An arginine stands out from a helix of the target, the ATP-cone domain-containing protein from Clostridia, offering a binder both a positive charge and a long aliphatic stem. A 68-residue minibinder is modelled against the surface around it.

Target sequence: MKVIKRDGKLQEFDLIKIKTSIHRASCDAMQPLNESDIENVAKSIEKGLKNYQKENIHSDIIQKFVLRELEKQGFKVVAEYYNQGKVNNKKESR

Starting binder: SSIIIKIFKSAVKEVFEKNGSPEFSSVFRSFKKRLKENGIKISETELLRINRKLYHAEFGDEDALVYN

Co-folded model of the target and the binder:
Amino acid sequence: MKVIKRDGKLQEFDLIKIKTSIHRASCDAMQPLNESDIENVAKSIEKGLKNYQKENIHSDIIQKFVLRELEKQGFKVVAEYYNQGKVNNKKESR
Amino acid sequence: SSIIIKIFKSAVKEVFEKNGSPEFSSVFRSFKKRLKENGIKISETELLRINRKLYHAEFGDEDALVYN
């Protein structure tokens, strides 16, 4: 499974980027997730992406799966920060 | 701390030499392996934090964390 980035380039899918991004968002939210929470969310995201049954997946779809799973598991504030991080990184100088 | 930074930079060098770029997940794996080889034990969450901060300090691009 590969990720189609917004510039059209392909990158290997890897949960390490997902775990790192979720952990950062949880720390930014002042609600740091523990190892078990991160592992559970990441495995659920990976399972959902595999069931999506595409060899190449747009990064925006990956973001939707991440946000959905964070909210489902009760981490709505972390999901908010995860979403803000992507928007701020693209649109605003900090 | 200075030993951890040296290990991270060695991981970056290894990944760059093998892959032609310091791809984030490859650097993480090399860094984790090298920490273990040096007997440095840290939790997974601390590894995620340290790798992110050192990668950012080296390359400055937070977008690499979001498949951008």

All structures and outcomes here are computed, reflecting predicted interface quality without experimental support.

The arginine, R24, initially forms a salt bridge with binder E62. The binder's second and third helices cover target I16, T20 and H23, while its C-terminal loop sets Y67 among target V3, I18 and I62. Each candidate is compared with its parent, the best design so far.

## Candidate 1: R52Y/L65V

R52Y/L65V is predicted to be tolerated, ranking about level with the parent, which is retained. In helix 3, tyrosine keeps the arginine's contacts with target T20 and R24 and adds a hydrogen bond to R24. In the loop, valine still meets T20 but gives up R24 and a backbone hydrogen bond to target S21. Gain and loss may cancel.

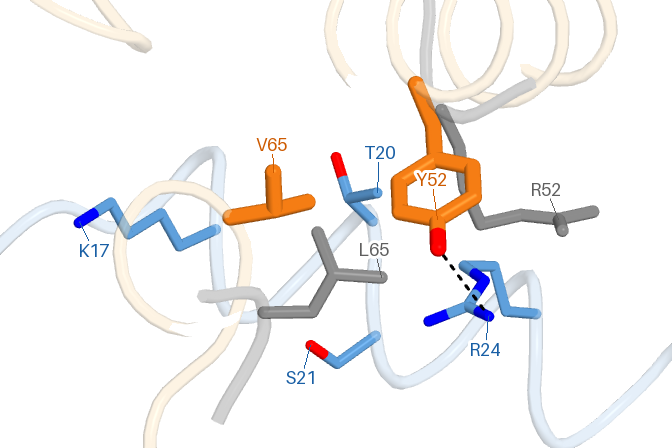
L65V and R52Y, with old side chains in gray, new ones in orange, and target K17, T20, S21 and R24 in blue. Dashes in these pictures mark polar contacts in a single prediction; the text goes by what most predictions agree on, which may be fewer bonds.

## Candidate 2: L48V/N68Q

L48V/N68Q scores far below the parent. Binder L48 reaches from helix 3 to target K19, T20, H23 and I38, whereas the terminal N68 only grazes target K5 and R6. The candidate cannot be placed reliably. Valine may be too short for the leucine's site, although neither change is tested alone.

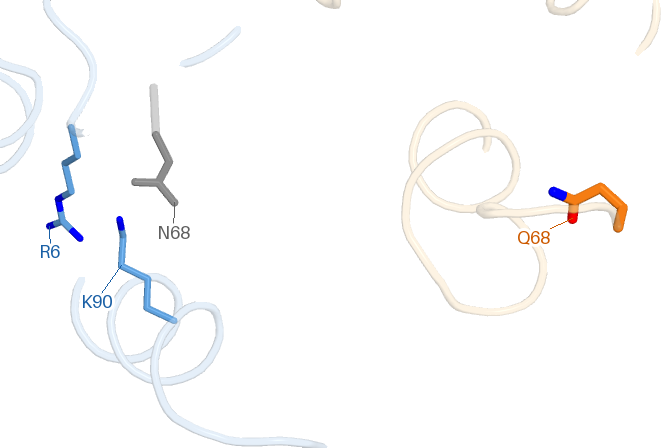
N68Q, overlaid on the parent's pose, with target R6 and K90.

## Candidate 3: R49D/L65S

R49D/L65S is predicted to improve binding and becomes the parent. Aspartate in helix 3 rests against target H23, which the arginine hardly reached, and the small loop serine lies against target T20 and S21. The salt bridge to target R24 passes from binder E62 to D63, and Y67 gains a backbone hydrogen bond to target K86, though binder R52 now sits near R24's like charge. Removing the leucine may let the loop settle better, but the credit cannot be divided.

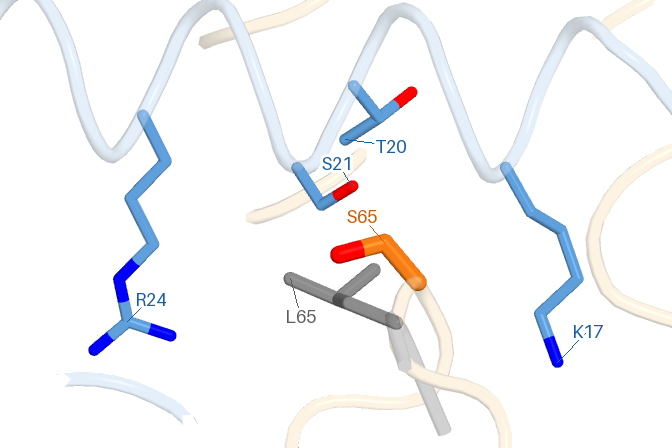
L65S with target K17, T20, S21 and R24.

## Candidate 4: Y67F

Y67F is predicted to be severely damaging. The loop tyrosine nestles among target V3, Q11, F13, K17, I18 and I62 and hydrogen-bonds to the backbone of E12 and D14. Phenylalanine leaves this pocket and merely brushes target S21, Y82 and K86. Since only a hydroxyl is removed, its hydrogen bonds probably hold the ring in place.

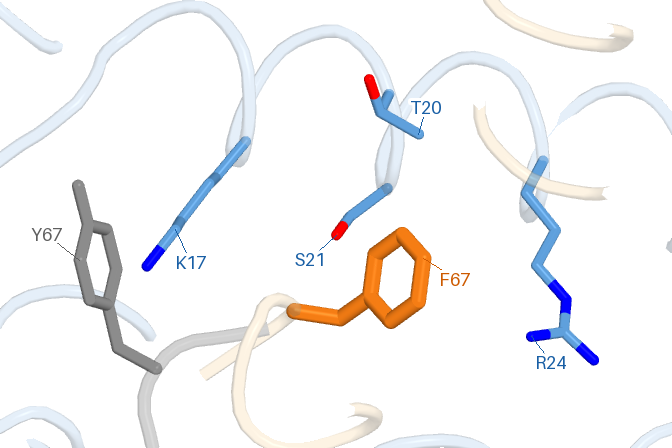
Y67F, with the parent overlaid on the new pose, beside target K17, T20, S21 and R24.

## Candidate 5: V66P

V66P ranks lower than the parent. The loop valine has little contact, while proline presses against target K17, I18 and S21 and makes a backbone hydrogen bond to K17. Its neighbours pay, however: D63 loses its salt bridge, A64 its backbone hydrogen bond to K17, and S65 its contact with target T20. The rigid ring seems to distort the loop.

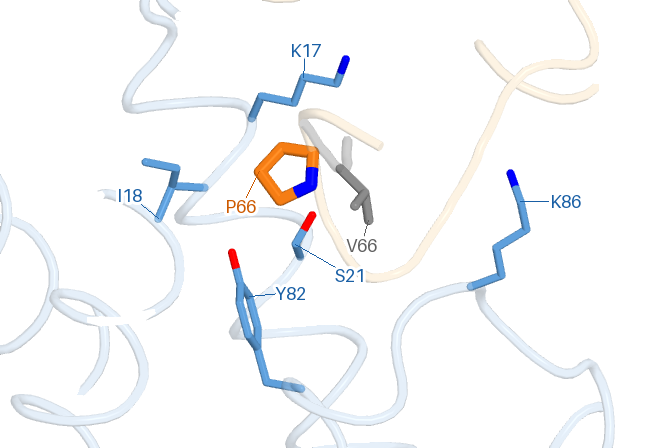
V66P with target K17, I18, S21, Y82 and K86.

## Candidate 6: R29K/D63A

R29K/D63A ranks far lower. Lysine in helix 2 stays against target I16 but lacks the arginine's salt bridge to target D14, and alanine in the loop cannot pair with target R24. Binder A64 and S65 lose contacts too. Losing both charge pairs is a likely cause, with the share of each unknown.

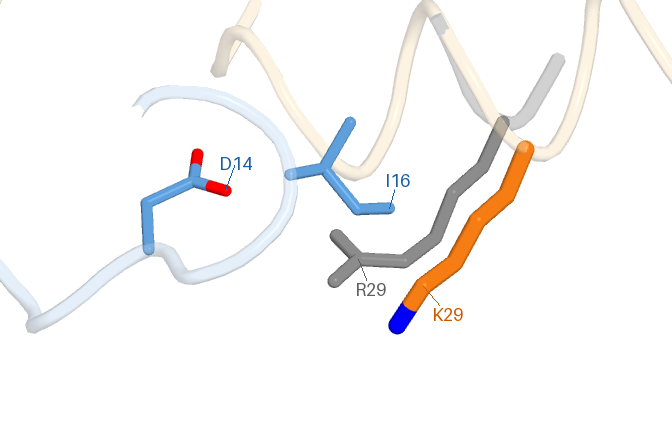
R29K with target D14 and I16.

## Candidate 7: E62D/D63H

E62D/D63H is predicted to impair binding greatly. Binder E62 only skims target N89, but D63 holds R24, and neither replacement finds a lasting partner. The disturbance appears to travel along the loop, since Y67 loses its contacts with target F13, I18 and K86.

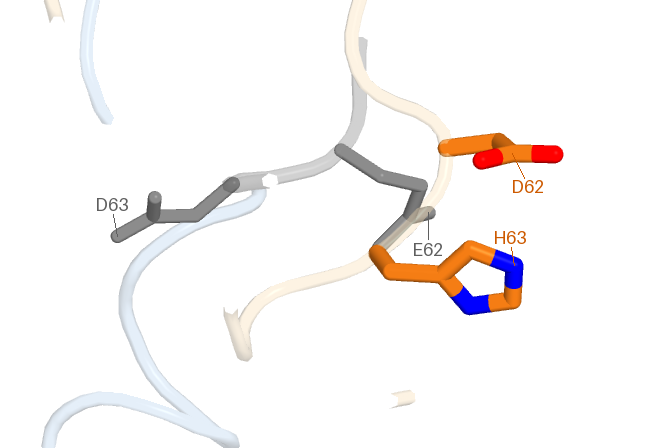
E62D and D63H, with the parent overlaid on the new pose and no target residue near enough to draw.

## Candidate 8: R52N/V66W

R52N/V66W scores far below the parent. The shorter asparagine reaches target T20 but no longer R24, and the tryptophan finds no stable contact. The D63 salt bridge and A64 hydrogen bond also disappear. Any relief of repulsion between the two arginines seems to be outweighed.

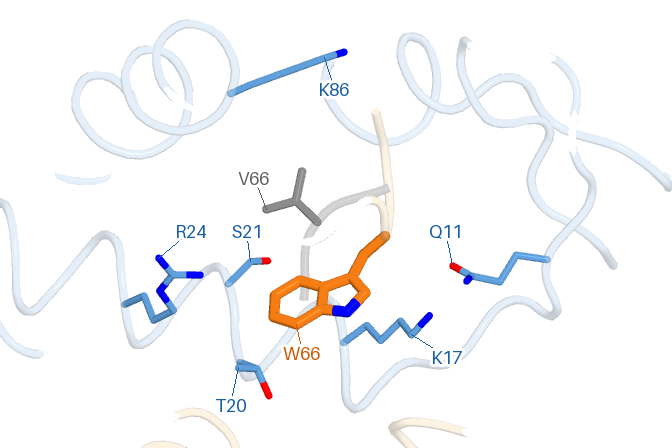
V66W with target Q11, K17, T20, S21, R24 and K86.

## Candidate 9: D63Y

D63Y is predicted to be harmful. Tyrosine trades the salt bridge with target R24 for a glancing contact with target K17. This single change is the clearest sign that the negative charge at position 63 is useful.

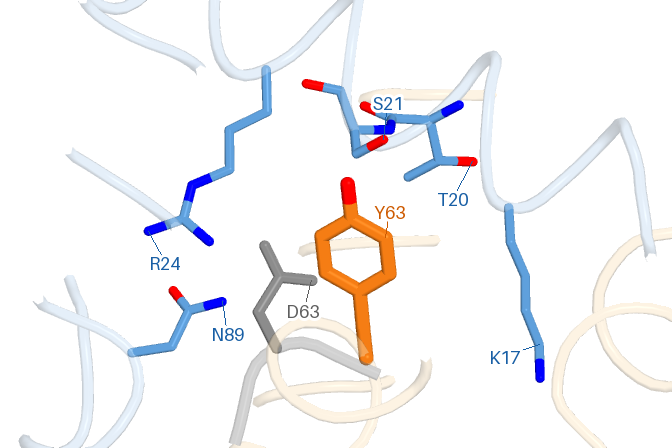
D63Y with target K17, T20, S21, R24 and N89.

## Candidate 10: T45L/R52Y

T45L/R52Y ranks lower. Both helix 3 positions keep their target partners: H23, N34 and E35 for residue 45, and T20 and R24 for residue 52. Yet binder D63 loses R24 and S65 loses T20, so the cost may be indirect. R52Y is tolerated alongside L65V in the starting binder and cannot be singled out here.

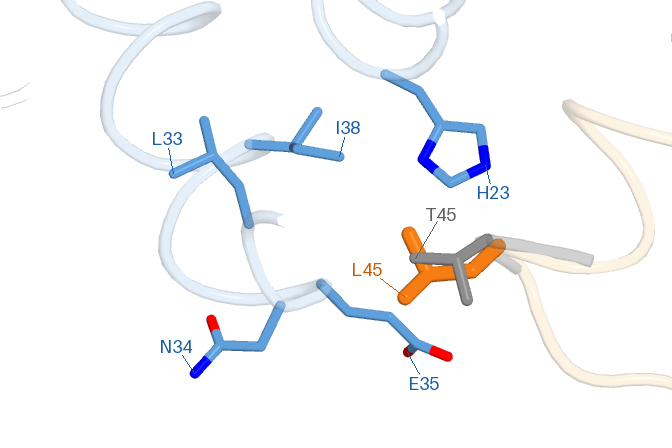
T45L with target H23, L33, N34, E35 and I38.

## Candidate 11: R29E/D61N

R29E/D61N is predicted to be highly damaging, and no dependable binding arrangement emerges. In the parent, loop residue D61 has no regular partner, while R29 pairs with target D14. Glutamate would put like charges together there, making it the likelier, though unproven, cause.

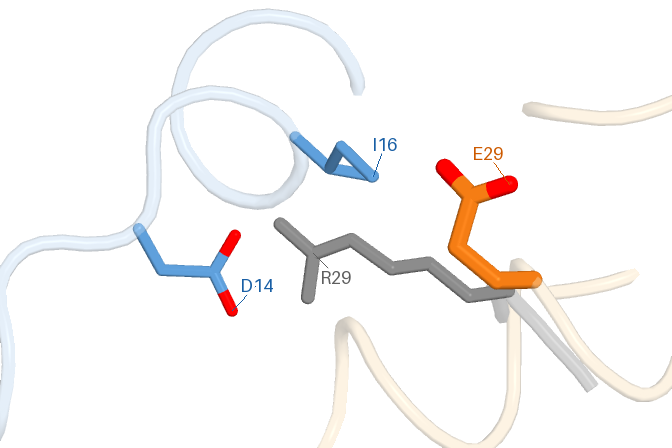
R29E with target D14 and I16.

## Candidate 12: F28Y/L48D

F28Y/L48D scores far below the parent, and its placement is uncertain. In the parent, F28 of helix 2 covers target I16, and L48 lies against target K19, T20 and H23. Both changes add polarity to hydrophobic contacts, and burying an aspartate could be especially costly.

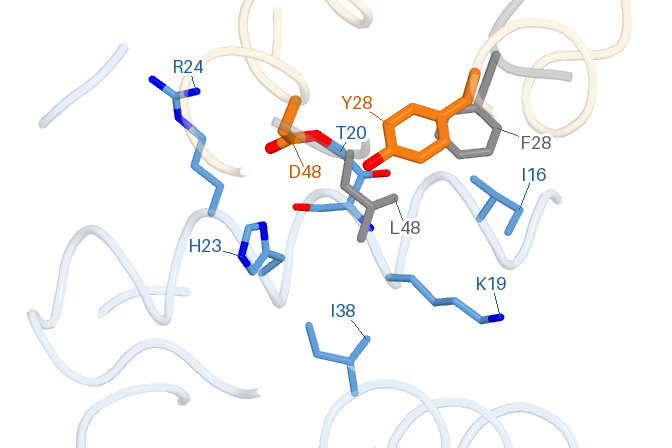
F28Y and L48D with target I16, K19, T20, H23, R24 and I38.

## Candidate 13: D63L/S65T

D63L/S65T is predicted to impair binding. Leucine touches target T20 instead of pairing with R24. Threonine gives up the serine's contacts with T20 and S21 for a faint one with target Q11, and binder A64 loses its hydrogen bond. The new nonpolar contact apparently cannot repay these losses.

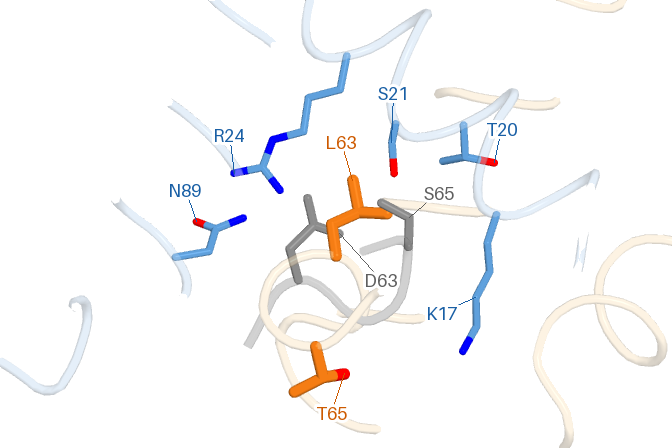
D63L and S65T with target K17, T20, S21, R24 and N89.

## Candidate 14: S25G

S25G is predicted to be advantageous and is carried forward. The helix 2 serine sits against target D14 and I16, which glycine scarcely meets. I16 gains contact with binder F24 and loses it with R29. Although glycine usually destabilizes helices, removing the side chain may let the neighbouring ring fit more closely.

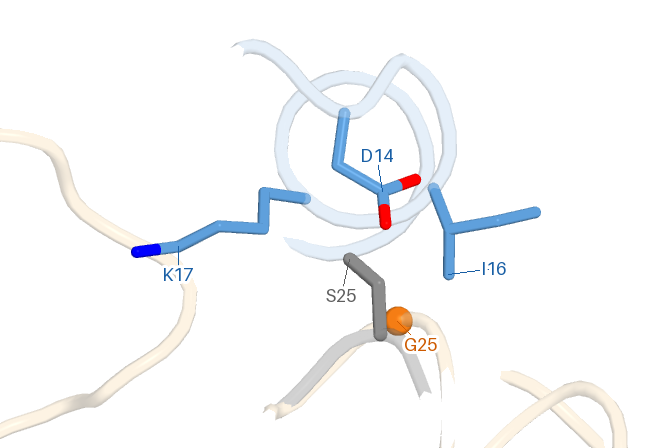
S25G with target D14, I16 and K17.

## Candidate 15: L48Q/D63G

L48Q/D63G ranks far lower than the new parent and yields no trustworthy pose. It replaces the leucine lying against target K19, T20 and H23 with a polar residue and removes the carboxylate paired with R24. Either loss could contribute.

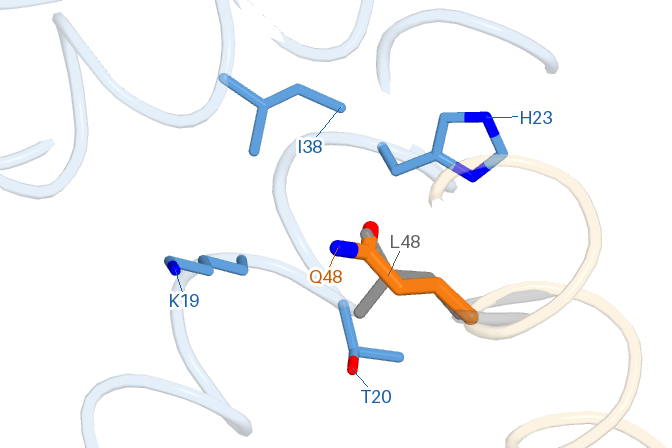
L48Q, overlaid on the parent's pose, with target K19, T20, H23 and I38.

## Candidate 16: E44R

E44R is predicted to be very harmful. The helix 3 glutamate lies against target E35, so reversing its charge might seem attractive, yet the binder can no longer be positioned with confidence. The contacts do not explain this result.

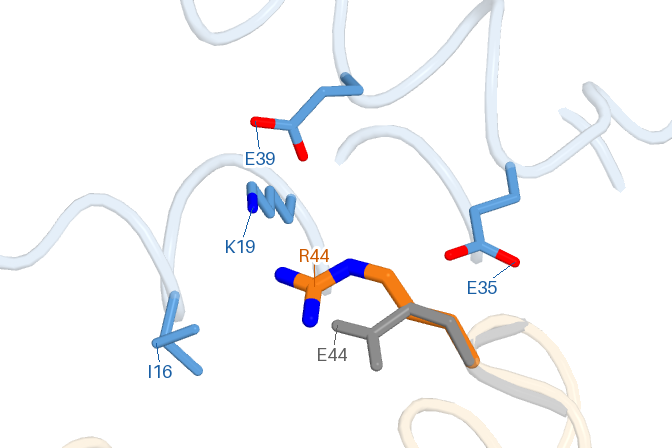
E44R, overlaid on the parent's pose, with target I16, K19, E35 and E39.

## Candidate 17: E44L/H56A

E44L/H56A scores above the parent and is kept. Leucine lies along target E35 and E39, plausibly covering their aliphatic stems without the glutamate's repulsion. Position 56, also in helix 3, has no persistent contact before or after, but its contribution cannot be excluded. Binder E62 gains a backbone hydrogen bond to target R24 and Y67 gains contact with target I62, while T45 loses E35.

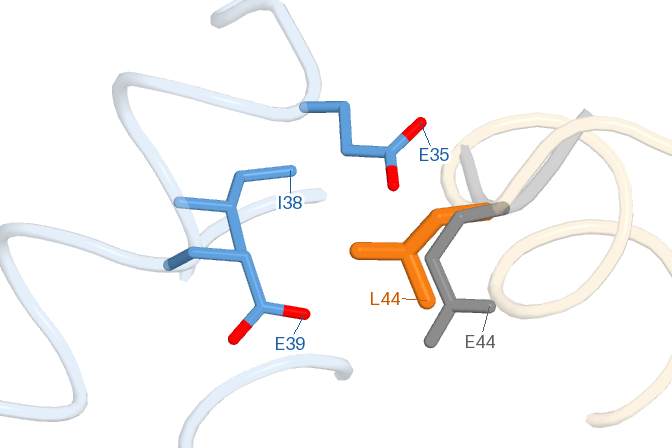
E44L with target E35, I38 and E39.

## What the target asks of a binder

Candidate 17 is the best design overall. It carries S25G/E44L/R49D/H56A/L65S, ranks far higher than the start, and has a confidently predicted interface.

Final binder: SSIIIKIFKSAVKEVFEKNGSPEFGSVFRSFKKRLKENGIKISLTELLDINRKLYAAEFGDEDASVYN

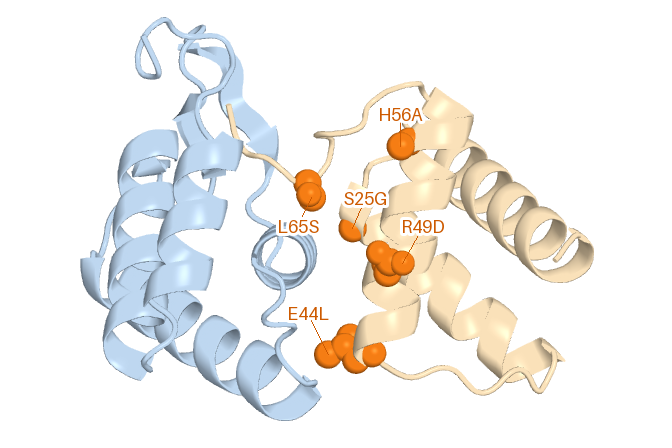
The final complex, with the target in pale blue, the binder in pale orange, and side chains that differ from the start as orange spheres.

The predictions favor a loop anchored by tyrosine at 67, its ring enclosed by the target and its hydroxyl available to the backbone of E12 and D14, and by aspartate at 63, paired with target R24. Between them, A64 and a small serine at 65 fit along target K17 and T20.

On the helices, they favor leucine at 48, phenylalanines at 24 and 28 over target I16, glycine at 25, and arginine at 29 opposite target D14. Leucine at 44 and aspartate at 49 also appear suitable, though the evidence for these, as for 29, 48 and 65, comes from paired changes.

They disfavor phenylalanine at 67, proline at 66, arginine at 44 and loss of the acid at 63, and probably a shorter or polar residue at 48. New contacts seem to be worth little when they dislodge the loop's existing ones.